# Nanobody variants against an Amphi-Trp domain protein

The target is an Amphi-Trp domain-containing protein from Planctomycetota.

Target sequence: MTESRSHAVRLTFAEEADLEDERLRETVLAAAHGIAERTGVELERVSIDDRRLEINVKGPQILSLGLAAELRRNTDQWHRDGRGVPLWIAPDPPRDDPGSDDP

Starting nanobody, numbered sequentially: EVQLVESGGGLVQPGGSLTLSCAASGFTFSTAIMAWYRQAPGKKRELVAGIFASGLLVYMDSVKGRFTISRDNAKNSVYLQMNSLRAEDTAVYYCAAVSRRNTVKEYWGQGTLVTVSS

Folding the sequences together gives this model.
């Protein structure tokens, strides 16, 4: 039985990240789509707005959490290796809530 | 036919430890996401921990640092080591598999009861 829910994940860019650099934005978006393709995850929306990356992922919550964790780790490492500064601010603690996969 | 069979539940005192096991068959285990969920009386079923084929781990905040999920692809098994157990961990724990080969499909075990009580 397939769940038809979608879950959003959000990552906030560190102040050190230069969002005027089109290469940075393109690389982050490509990484998100690449992870989704490799893992069989369907993305409904990927957007960057107000220094925040938002990704809507179809399916159970674990898919969105896994994509976000992998994306954060890989792109932060890439950015630190290339620019010497972080790409993302520290994540908010995950919300621990009964029914955390509710709309 | 997909089967997920949980074991290892029981009665334990607060602060105690318990290991849950889940034996899987009927699907390609090595590429599936494996997870543990739990459902306390009167509550919705919630994700506890997940482990991806890549080894990526996901934990809900309330269990982080106390629970450890692991998998053994050779034995088609997934485990949940639960330490520092609290009364609020009392629930039926379910093994789940998420397959992504064609479409996303979820498979569920029957559940194993964990009771944390003095």
């Amino acid at each position: 039985m397939t769940e038809s829910r979608s879950h959003a994940v959000r990552l906030t860019f560190a102040e050190e990240a230069d969002l005027e650099d089109e290469r940075l934005r393109e690389t982050v978006l490509a990484a998100a789509h690449g992870i989704a393709e490799r893992t069989g995850v369907e993305l409904e929306r990927v957007s960057i707005d107000d220094r925040r990356l938002e990704i809507n992922v179809k399916g159970p919550q674990i898919l969105s959490l896994g994509l976000a964790a992998e994306l954060r780790r890989n792109t932060d490492q890439w950015h630190r290796d290339g620019r010497g500064v972080p790409l993302w601010i520290a994540p908010d603690p995950p919300r621990d809530d009964p029914g955390s996969d509710d709309p | 036919e997909v089967q997920l069979v949980e074991s290892g539940g029981g009665l334990v005192q607060p602060g105690g430890s318990l290991t849950l096991s889940c034996a899987a068959s009927g699907f390609t285990f090595s590429t599936a996401i494996m997870a543990w969920y739990r459902q306390a009386p009167g509550k919705k079923r919630e994700l506890v921990a997940g482990i991806f084929a890549s080894g990526l781990l996901v934990y809900m905040d309330s269990v982080k640092g106390r629970f450890t999920i692991s998998r053994d692809n050779a034995k088609n098994s997934v485990y949940l080591q639960m330490n520092s157990l609290r009364a609020e961990d009392t629930a039926v724990y379910y093994c789940a598999a998420v397959s992504r080969r064609n479409t996303v499909k979820e498979y569920w075990g029957q559940g194993t009861l964990v009771t944390v009580s003095s």

All structures and binding effects here are computed and would need experimental confirmation.

## The CDRs around the target's Ile62 helix

The first variant changes binder leucine 56 to isoleucine and valine 58 to phenylalanine, both in CDR2. Leu56 rests on Gly66 and Ala69 of a target helix, and Val58 on its Leu65. Swapped into the starting design, our incumbent, the pair is predicted to impair binding. No reliable pose emerges. A ring may be too large beside Leu65, but the two effects cannot be separated.

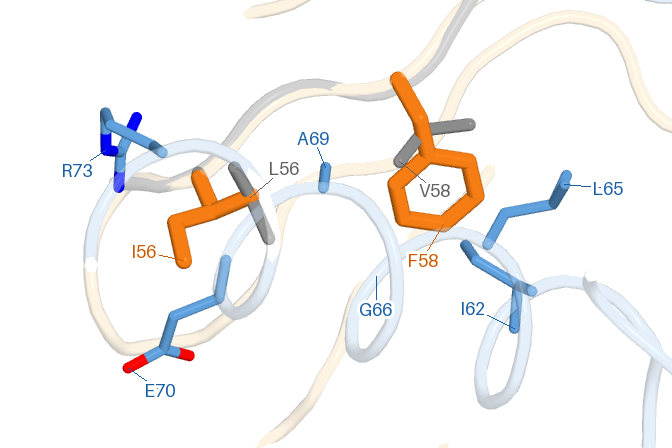
Valine 58 to phenylalanine and leucine 56 to isoleucine, overlaid on the earlier pose near target Leu65 and Ala69, with old side chains gray, new ones orange and target residues blue. Dashes in these pictures mark polar contacts in a single prediction; some don't hold up in repeat predictions, and the text doesn't count them.

In CDR3, the next variant takes valine 98 to tyrosine and arginine 100 to phenylalanine. Val98 grazes target Ile62 and Leu63, while Arg100 lies against target Thr39 and hydrogen-bonds to its backbone. The binder bearing both rings is predicted to underperform the incumbent. Its placement is uncertain, though phenylalanine has no side-chain donor to offer that backbone.

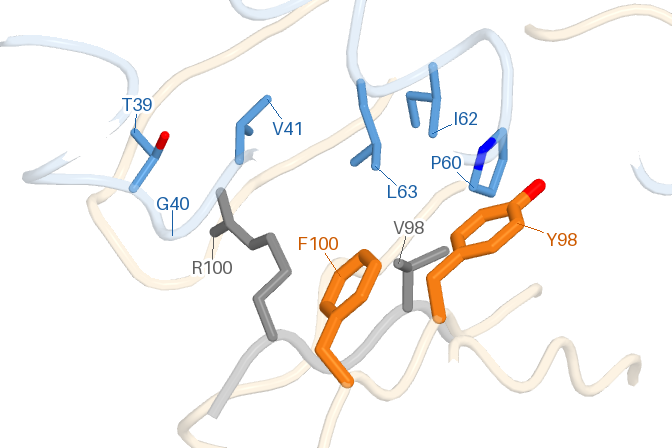
Arginine 100 to phenylalanine and valine 98 to tyrosine, near target Thr39, Ile62 and Leu63.

Another variant pairs phenylalanine 52 to threonine with arginine 100 to threonine. Phe52, in CDR2, covers target Ile62 and Gly66, and Arg100 holds target Thr39. Here we have a binder that outperforms the incumbent in the prediction, so both mutations carry forward. Thr52 keeps only Gly66, while Thr100 preserves the backbone hydrogen bond and nestles against target Gly40 and Leu63. Binder Val98 also settles onto Leu63, and Leu56 leaves Gly66. A short polar residue at 100 may let CDR3 sit closer, although neither mutation is tested alone.

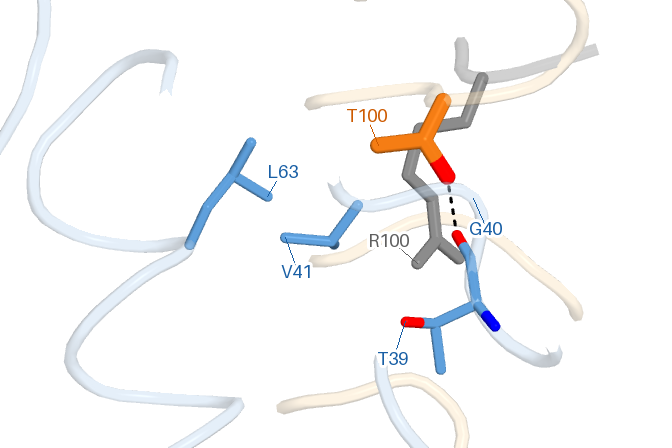
Arginine 100 to threonine, beside target Thr39, Gly40 and Leu63.

On that background come isoleucine 33 to phenylalanine in CDR1, leucine 56 to methionine and valine 98 to lysine. Ile33 touches target Ile62 and Leu63; Leu56 now meets target Ala69, Glu70 and Arg73; Val98 meets target Pro60 and Leu63. This entry is a large predicted regression from the incumbent. There is no dependable pose, but burying a charge and a bigger ring on this hydrophobic patch could well be costly.

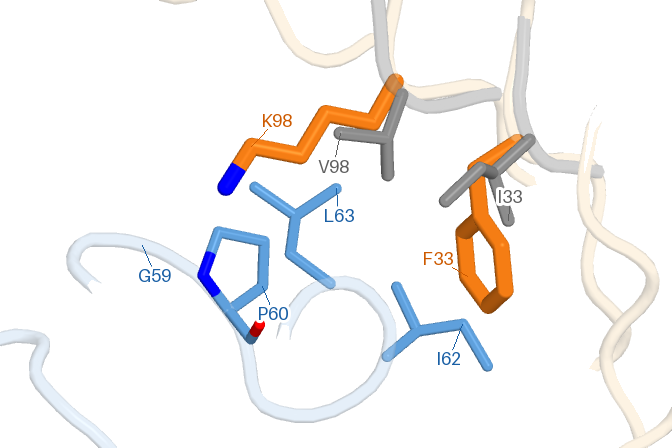
Valine 98 to lysine and isoleucine 33 to phenylalanine, overlaid on the earlier pose near target Pro60, Ile62 and Leu63.

Next are leucine 56 to tyrosine, facing target Ala69, Glu70 and Arg73, and threonine 100 to leucine, at the hydrogen bond to target Thr39. Once these are in place, the binder is expected to bind far more loosely. It cannot be placed with confidence. Losing the small hydroxyl-bearing side chain, crowding the helix with a ring, or both may be responsible.

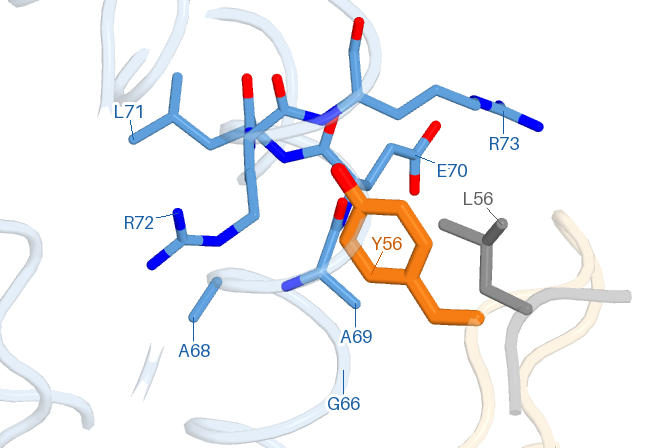
Leucine 56 to tyrosine, overlaid on the earlier pose by target Ala69, Glu70 and Arg73.

Isoleucine 33 to leucine and leucine 56 to tryptophan alter contacts at both ends of the target's helical patch, Ile62 and Leu63 for the first and Ala69, Glu70 and Arg73 for the second. The prediction: a much worse binder. Leu33 loses Leu63, Trp56 loses Ala69, and binder Met60 comes off target Pro94. Both replacements are hydrophobic, which suggests that shape matters here too.

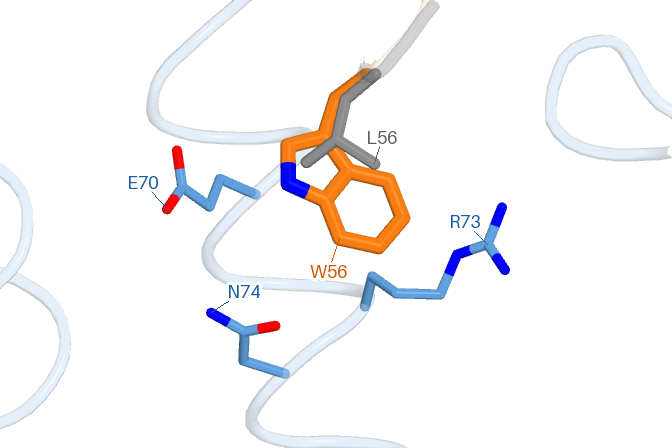
Leucine 56 to tryptophan near target Glu70 and Arg73, with the old binder overlaid on the new pose.

The following variant combines serine 54 to asparagine, valine 98 to tryptophan and glutamate 106 to histidine. Ser54, in CDR2, brushes target Glu70 and Arg73; Val98 and Glu106, in CDR3, share target Pro60, with Val98 also on Leu63. Introduced into the incumbent, these mutations weaken predicted binding. The nanobody docks differently, with Asn54 on target Thr39, Trp98 on target Pro60, Ile62 and Pro103, and His106 also on Pro103. Perhaps the original arrangement has no room for an indole at 98.

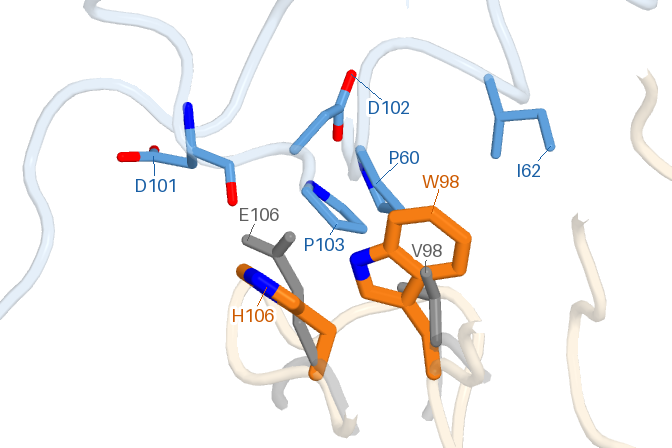
Valine 98 to tryptophan and glutamate 106 to histidine near target Pro60, Ile62 and Pro103, with the old binder overlaid on the new pose.

Serine 54 to histidine and leucine 56 to tryptophan both fall opposite target Glu70 and Arg73, which the serine skims and the leucine leans on. The binder bearing them is computed to fall far short of the incumbent. With no trustworthy pose, we can only suspect that two rings overcrowd CDR2 against the helix.

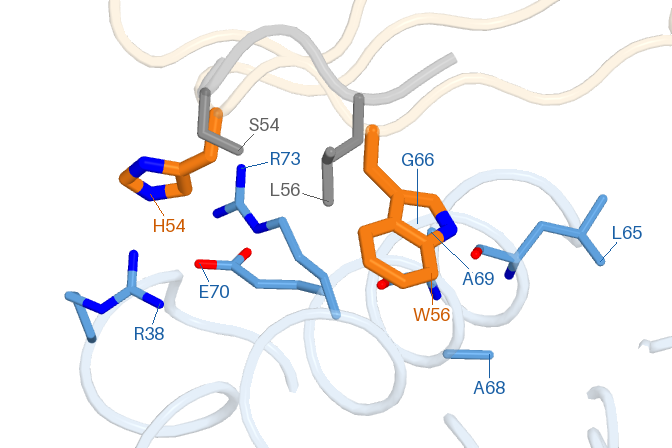
Leucine 56 to tryptophan and serine 54 to histidine, overlaid on the earlier pose near target Ala69, Glu70 and Arg73.

Then come threonine 31 to isoleucine, isoleucine 33 to threonine and threonine 100 to leucine. Thr31, in CDR1, has no lasting partner, Ile33 covers target Ile62 and Leu63, and Thr100 bonds to target Thr39. This gives a binder that badly underperforms the incumbent in modelled binding. The pose is unresolved, but the chemistry looks mismatched, with a hydroxyl facing hydrophobic side chains and a hydrocarbon facing polar backbone.

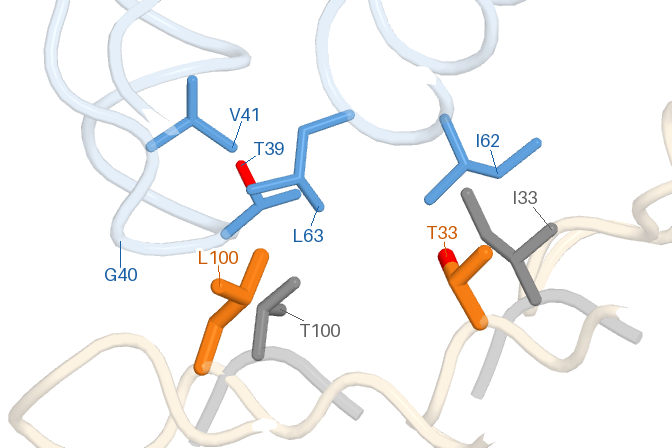
Threonine 100 to leucine and isoleucine 33 to threonine, near target Thr39, Ile62 and Leu63.

## CDR3 at target Pro60, and CDR2 on the helix

The incumbent still carries just the two new threonines when leucine 56 to isoleucine joins valine 104 to tryptophan. Leu56 lies on target Ala69, Glu70 and Arg73, and Val104, in CDR3, on target Pro60 and Leu63. The entry is a predicted improvement and becomes the incumbent. Ile56 keeps the same partners, while Trp104 retains valine's and extends to target Thr2, Glu3 and Gly59. The indole's broader coverage is a plausible reason, though isoleucine may contribute.

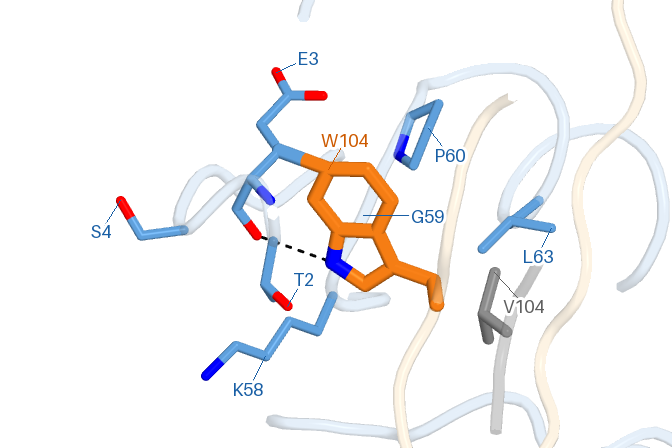
Valine 104 to tryptophan, among target Thr2, Glu3, Gly59, Pro60 and Leu63.

The next variant takes threonine 52 to phenylalanine and glutamate 106 to leucine, replacing residues that touch target Gly66 and Pro60, respectively. With these in place, the binder is predicted to hold the target more loosely. Phe52 adds target Ile62, Leu106 adds target Asp101, and framework Tyr37 hydrogen-bonds to that aspartate. The pose shifts, however, and binder Ile33, Ile56 and Val58 lose target Leu63, Arg73 and Ile62, respectively. In this background the losses may outweigh the gains.

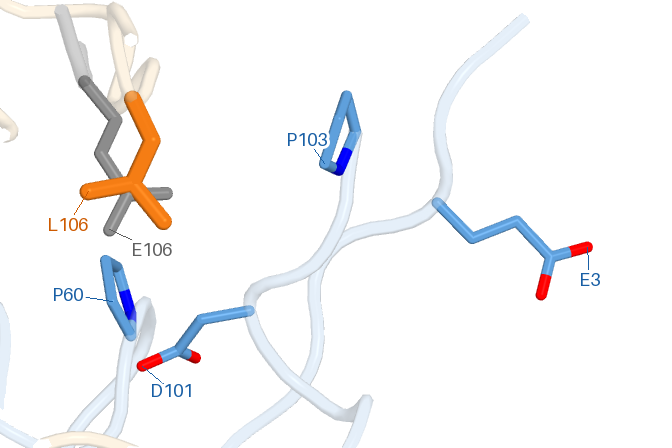
Glutamate 106 to leucine, near target Glu3, Pro60 and Asp101.

Isoleucine 56 to leucine, threonine 100 to leucine and tryptophan 104 to valine alter the contacts around target Ala69, Thr39 and Pro60, in that order. The computed result: a far worse binder. In a different pose, Leu56 moves to target Leu11 and Pro91, and Val104 keeps only target Leu63. Leu100 makes a backbone hydrogen bond to target Arg38 and touches Thr39, Gly66 and Leu67. Since an earlier incumbent had Leu56 and Val104, Leu100 is the likely cause of the rearrangement.

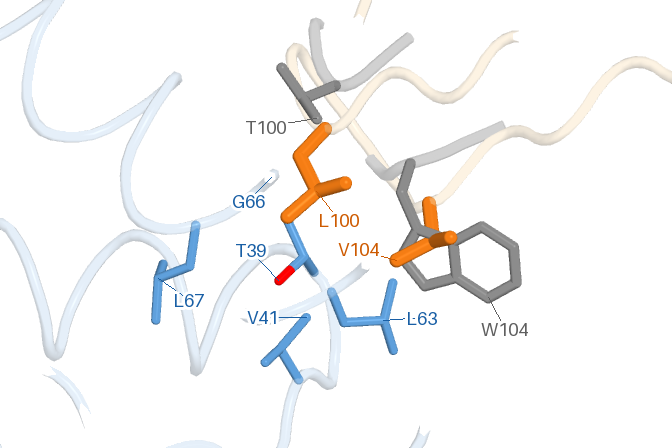
Threonine 100 to leucine and tryptophan 104 to valine near target Thr39, Leu63 and Leu67, with the old binder overlaid on the new pose.

Threonine 52 to phenylalanine and glutamate 106 to leucine now come with asparagine 102 to proline. Thr52 and Glu106 touch target Gly66 and Pro60, while Asn102, in CDR3, has no steady contact. Swapped into the incumbent, the trio boosts predicted binding and is carried forward.

Phe52 again reaches target Ile62, and Leu106 and Tyr37 engage target Asp101. Binder Ile33 and Val58 again lose Leu63 and Ile62, but Ile56 keeps target Arg73, and framework Arg45 gains a backbone-to-backbone hydrogen bond with target Gly99. Proline is the only difference from the earlier double mutant, so it tips the balance here. As it has no stable target contact, it probably acts by restraining CDR3 in a suitable shape.

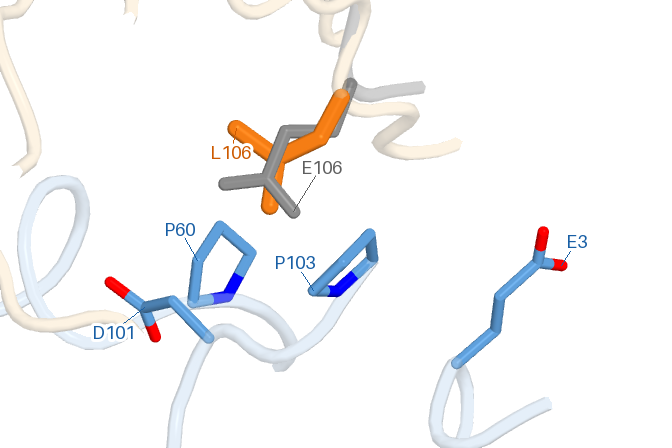
Glutamate 106 to leucine, with target Pro60, Asp101 and Pro103.

## The target's Glu37 to Glu42 stretch and neighboring contacts

Isoleucine 33 to leucine is now paired with arginine 101 to alanine. Ile33 sits on target Ile62, and Arg101, in CDR3, hydrogen-bonds to the backbone of target Glu37 and lies over Gly40. The binder bearing these is predicted to trail the incumbent by a wide margin. No convincing pose results. Alanine cannot reproduce arginine's reach or hydrogen bonding, though the altered branching at 33 may also hurt.

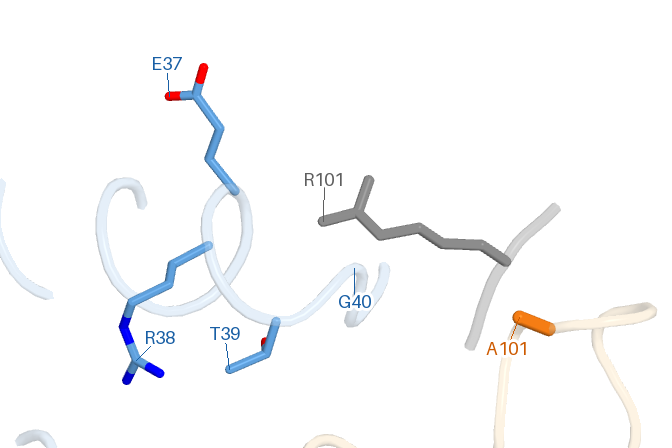
Arginine 101 to alanine, overlaid on the earlier pose beside target Glu37 and Gly40.

Another variant changes serine 54 to threonine, at the glancing contact with target Glu70 and Arg73, and arginine 101 to threonine, at target Glu37 and Gly40. Here is a binder that falls far below the incumbent in predicted binding. Neither threonine holds a steady contact, framework Lys44 and Arg45 release target Gly99, and Ile56 loses target Arg73. Polarity alone seems insufficient at 101, where threonine is probably too short.

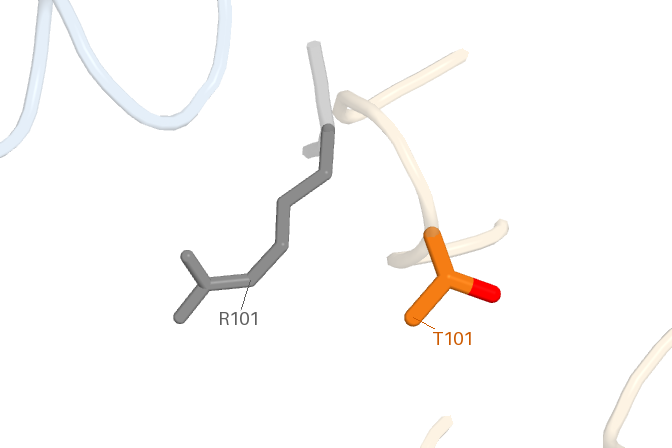
Arginine 101 to threonine, with the old binder overlaid on the new pose and no target residue close enough to draw.

Isoleucine 56 to leucine and tryptophan 104 to valine restore two starting residues. Ile56 spans target Ala69, Glu70 and Arg73, and Trp104 now covers target Lys58, Gly59 and Pro60. This entry is a computed step back from the incumbent. Leu56 misses Arg73, and Val104 touches target Pro60 and Leu63. Binder Val98 loses Leu63, and Thr103 loses its hydrogen bond to target Glu42, suggesting that the replaced pair also helps seat its neighbors.

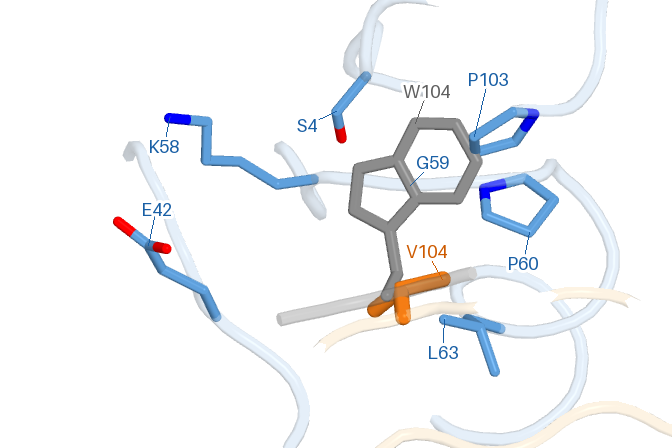
Tryptophan 104 to valine, near target Glu42, Lys58, Gly59 and Pro60.

Within CDR3, a variant takes threonine 100 to leucine, threonine 103 to proline and tryptophan 104 to valine. The threonines hydrogen-bond to target Thr39 and Glu42, and the tryptophan covers target Lys58 through Pro60. Once these changes are made, the binder is expected to bind much more loosely. Both hydrogen bonds disappear, Pro103 of the binder has no steady partner, and Leu100 and Val104 keep only target Leu63 and Pro60, respectively. Framework Tyr37 and Lys44 also lose target Asp101 and Pro98, so loosening CDR3 may unsettle the wider interface.

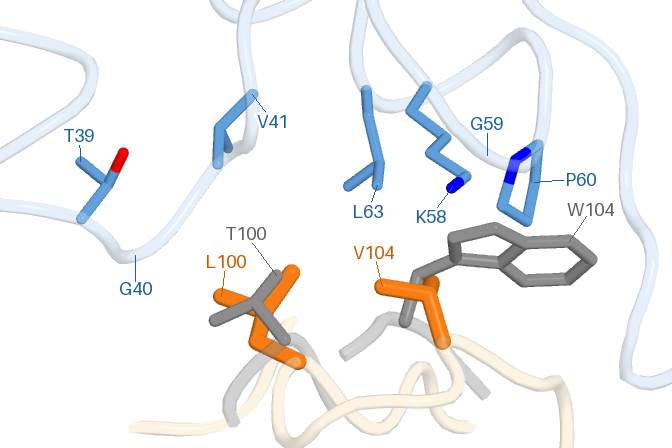
Tryptophan 104 to valine and threonine 100 to leucine, near target Thr39, Pro60 and Leu63.

## The whole interface

The best design is the incumbent that acquired Pro102, and its predicted binding is far better than the start's. It carries leucine 56 to isoleucine, arginine 100 to threonine, asparagine 102 to proline, valine 104 to tryptophan and glutamate 106 to leucine, with position 52 back at phenylalanine.

Final sequence: EVQLVESGGGLVQPGGSLTLSCAASGFTFSTAIMAWYRQAPGKKRELVAGIFASGILVYMDSVKGRFTISRDNAKNSVYLQMNSLRAEDTAVYYCAAVSTRPTWKLYWGQGTLVTVSS

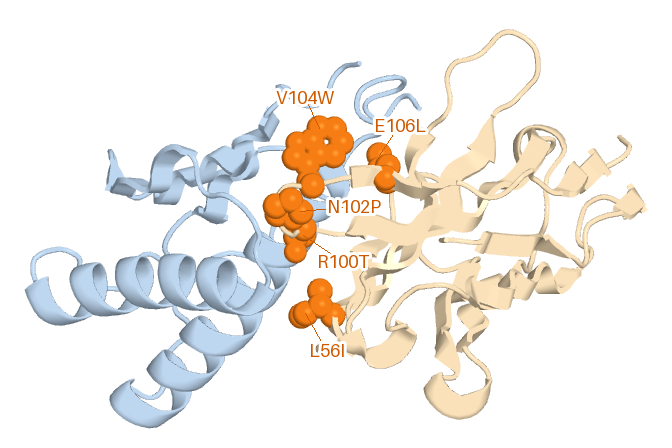
The final complex, with the target pale blue, the binder pale orange and side chains that differ from the start as orange spheres.

Along the target helix from Ile62 to Arg73, the predictions favor compact, branched hydrophobic residues at binder positions 33, 56, 58 and 98, with phenylalanine or threonine at 52 depending on context. Toward target Glu37 through Glu42, they favor hydrogen-bonding side chains of suitable length, namely short Thr100 and Thr103 and long Arg101. Trp104 and Leu106 cover target Pro60, the leucine being favored together with Phe52 only when Pro102 is present. Framework Tyr37, Lys44, Arg45 and Met60 hold the target's proline-rich, acidic tail.

Although these mutations come in combinations, the predictions argue against rings at 56, 58 or 98, a charge at 98, leucine or phenylalanine at 100, replacing Ile33 and shortening Arg101. They favor added bulk at 104, where a broad ring can lie across the target's Gly59 and Pro60.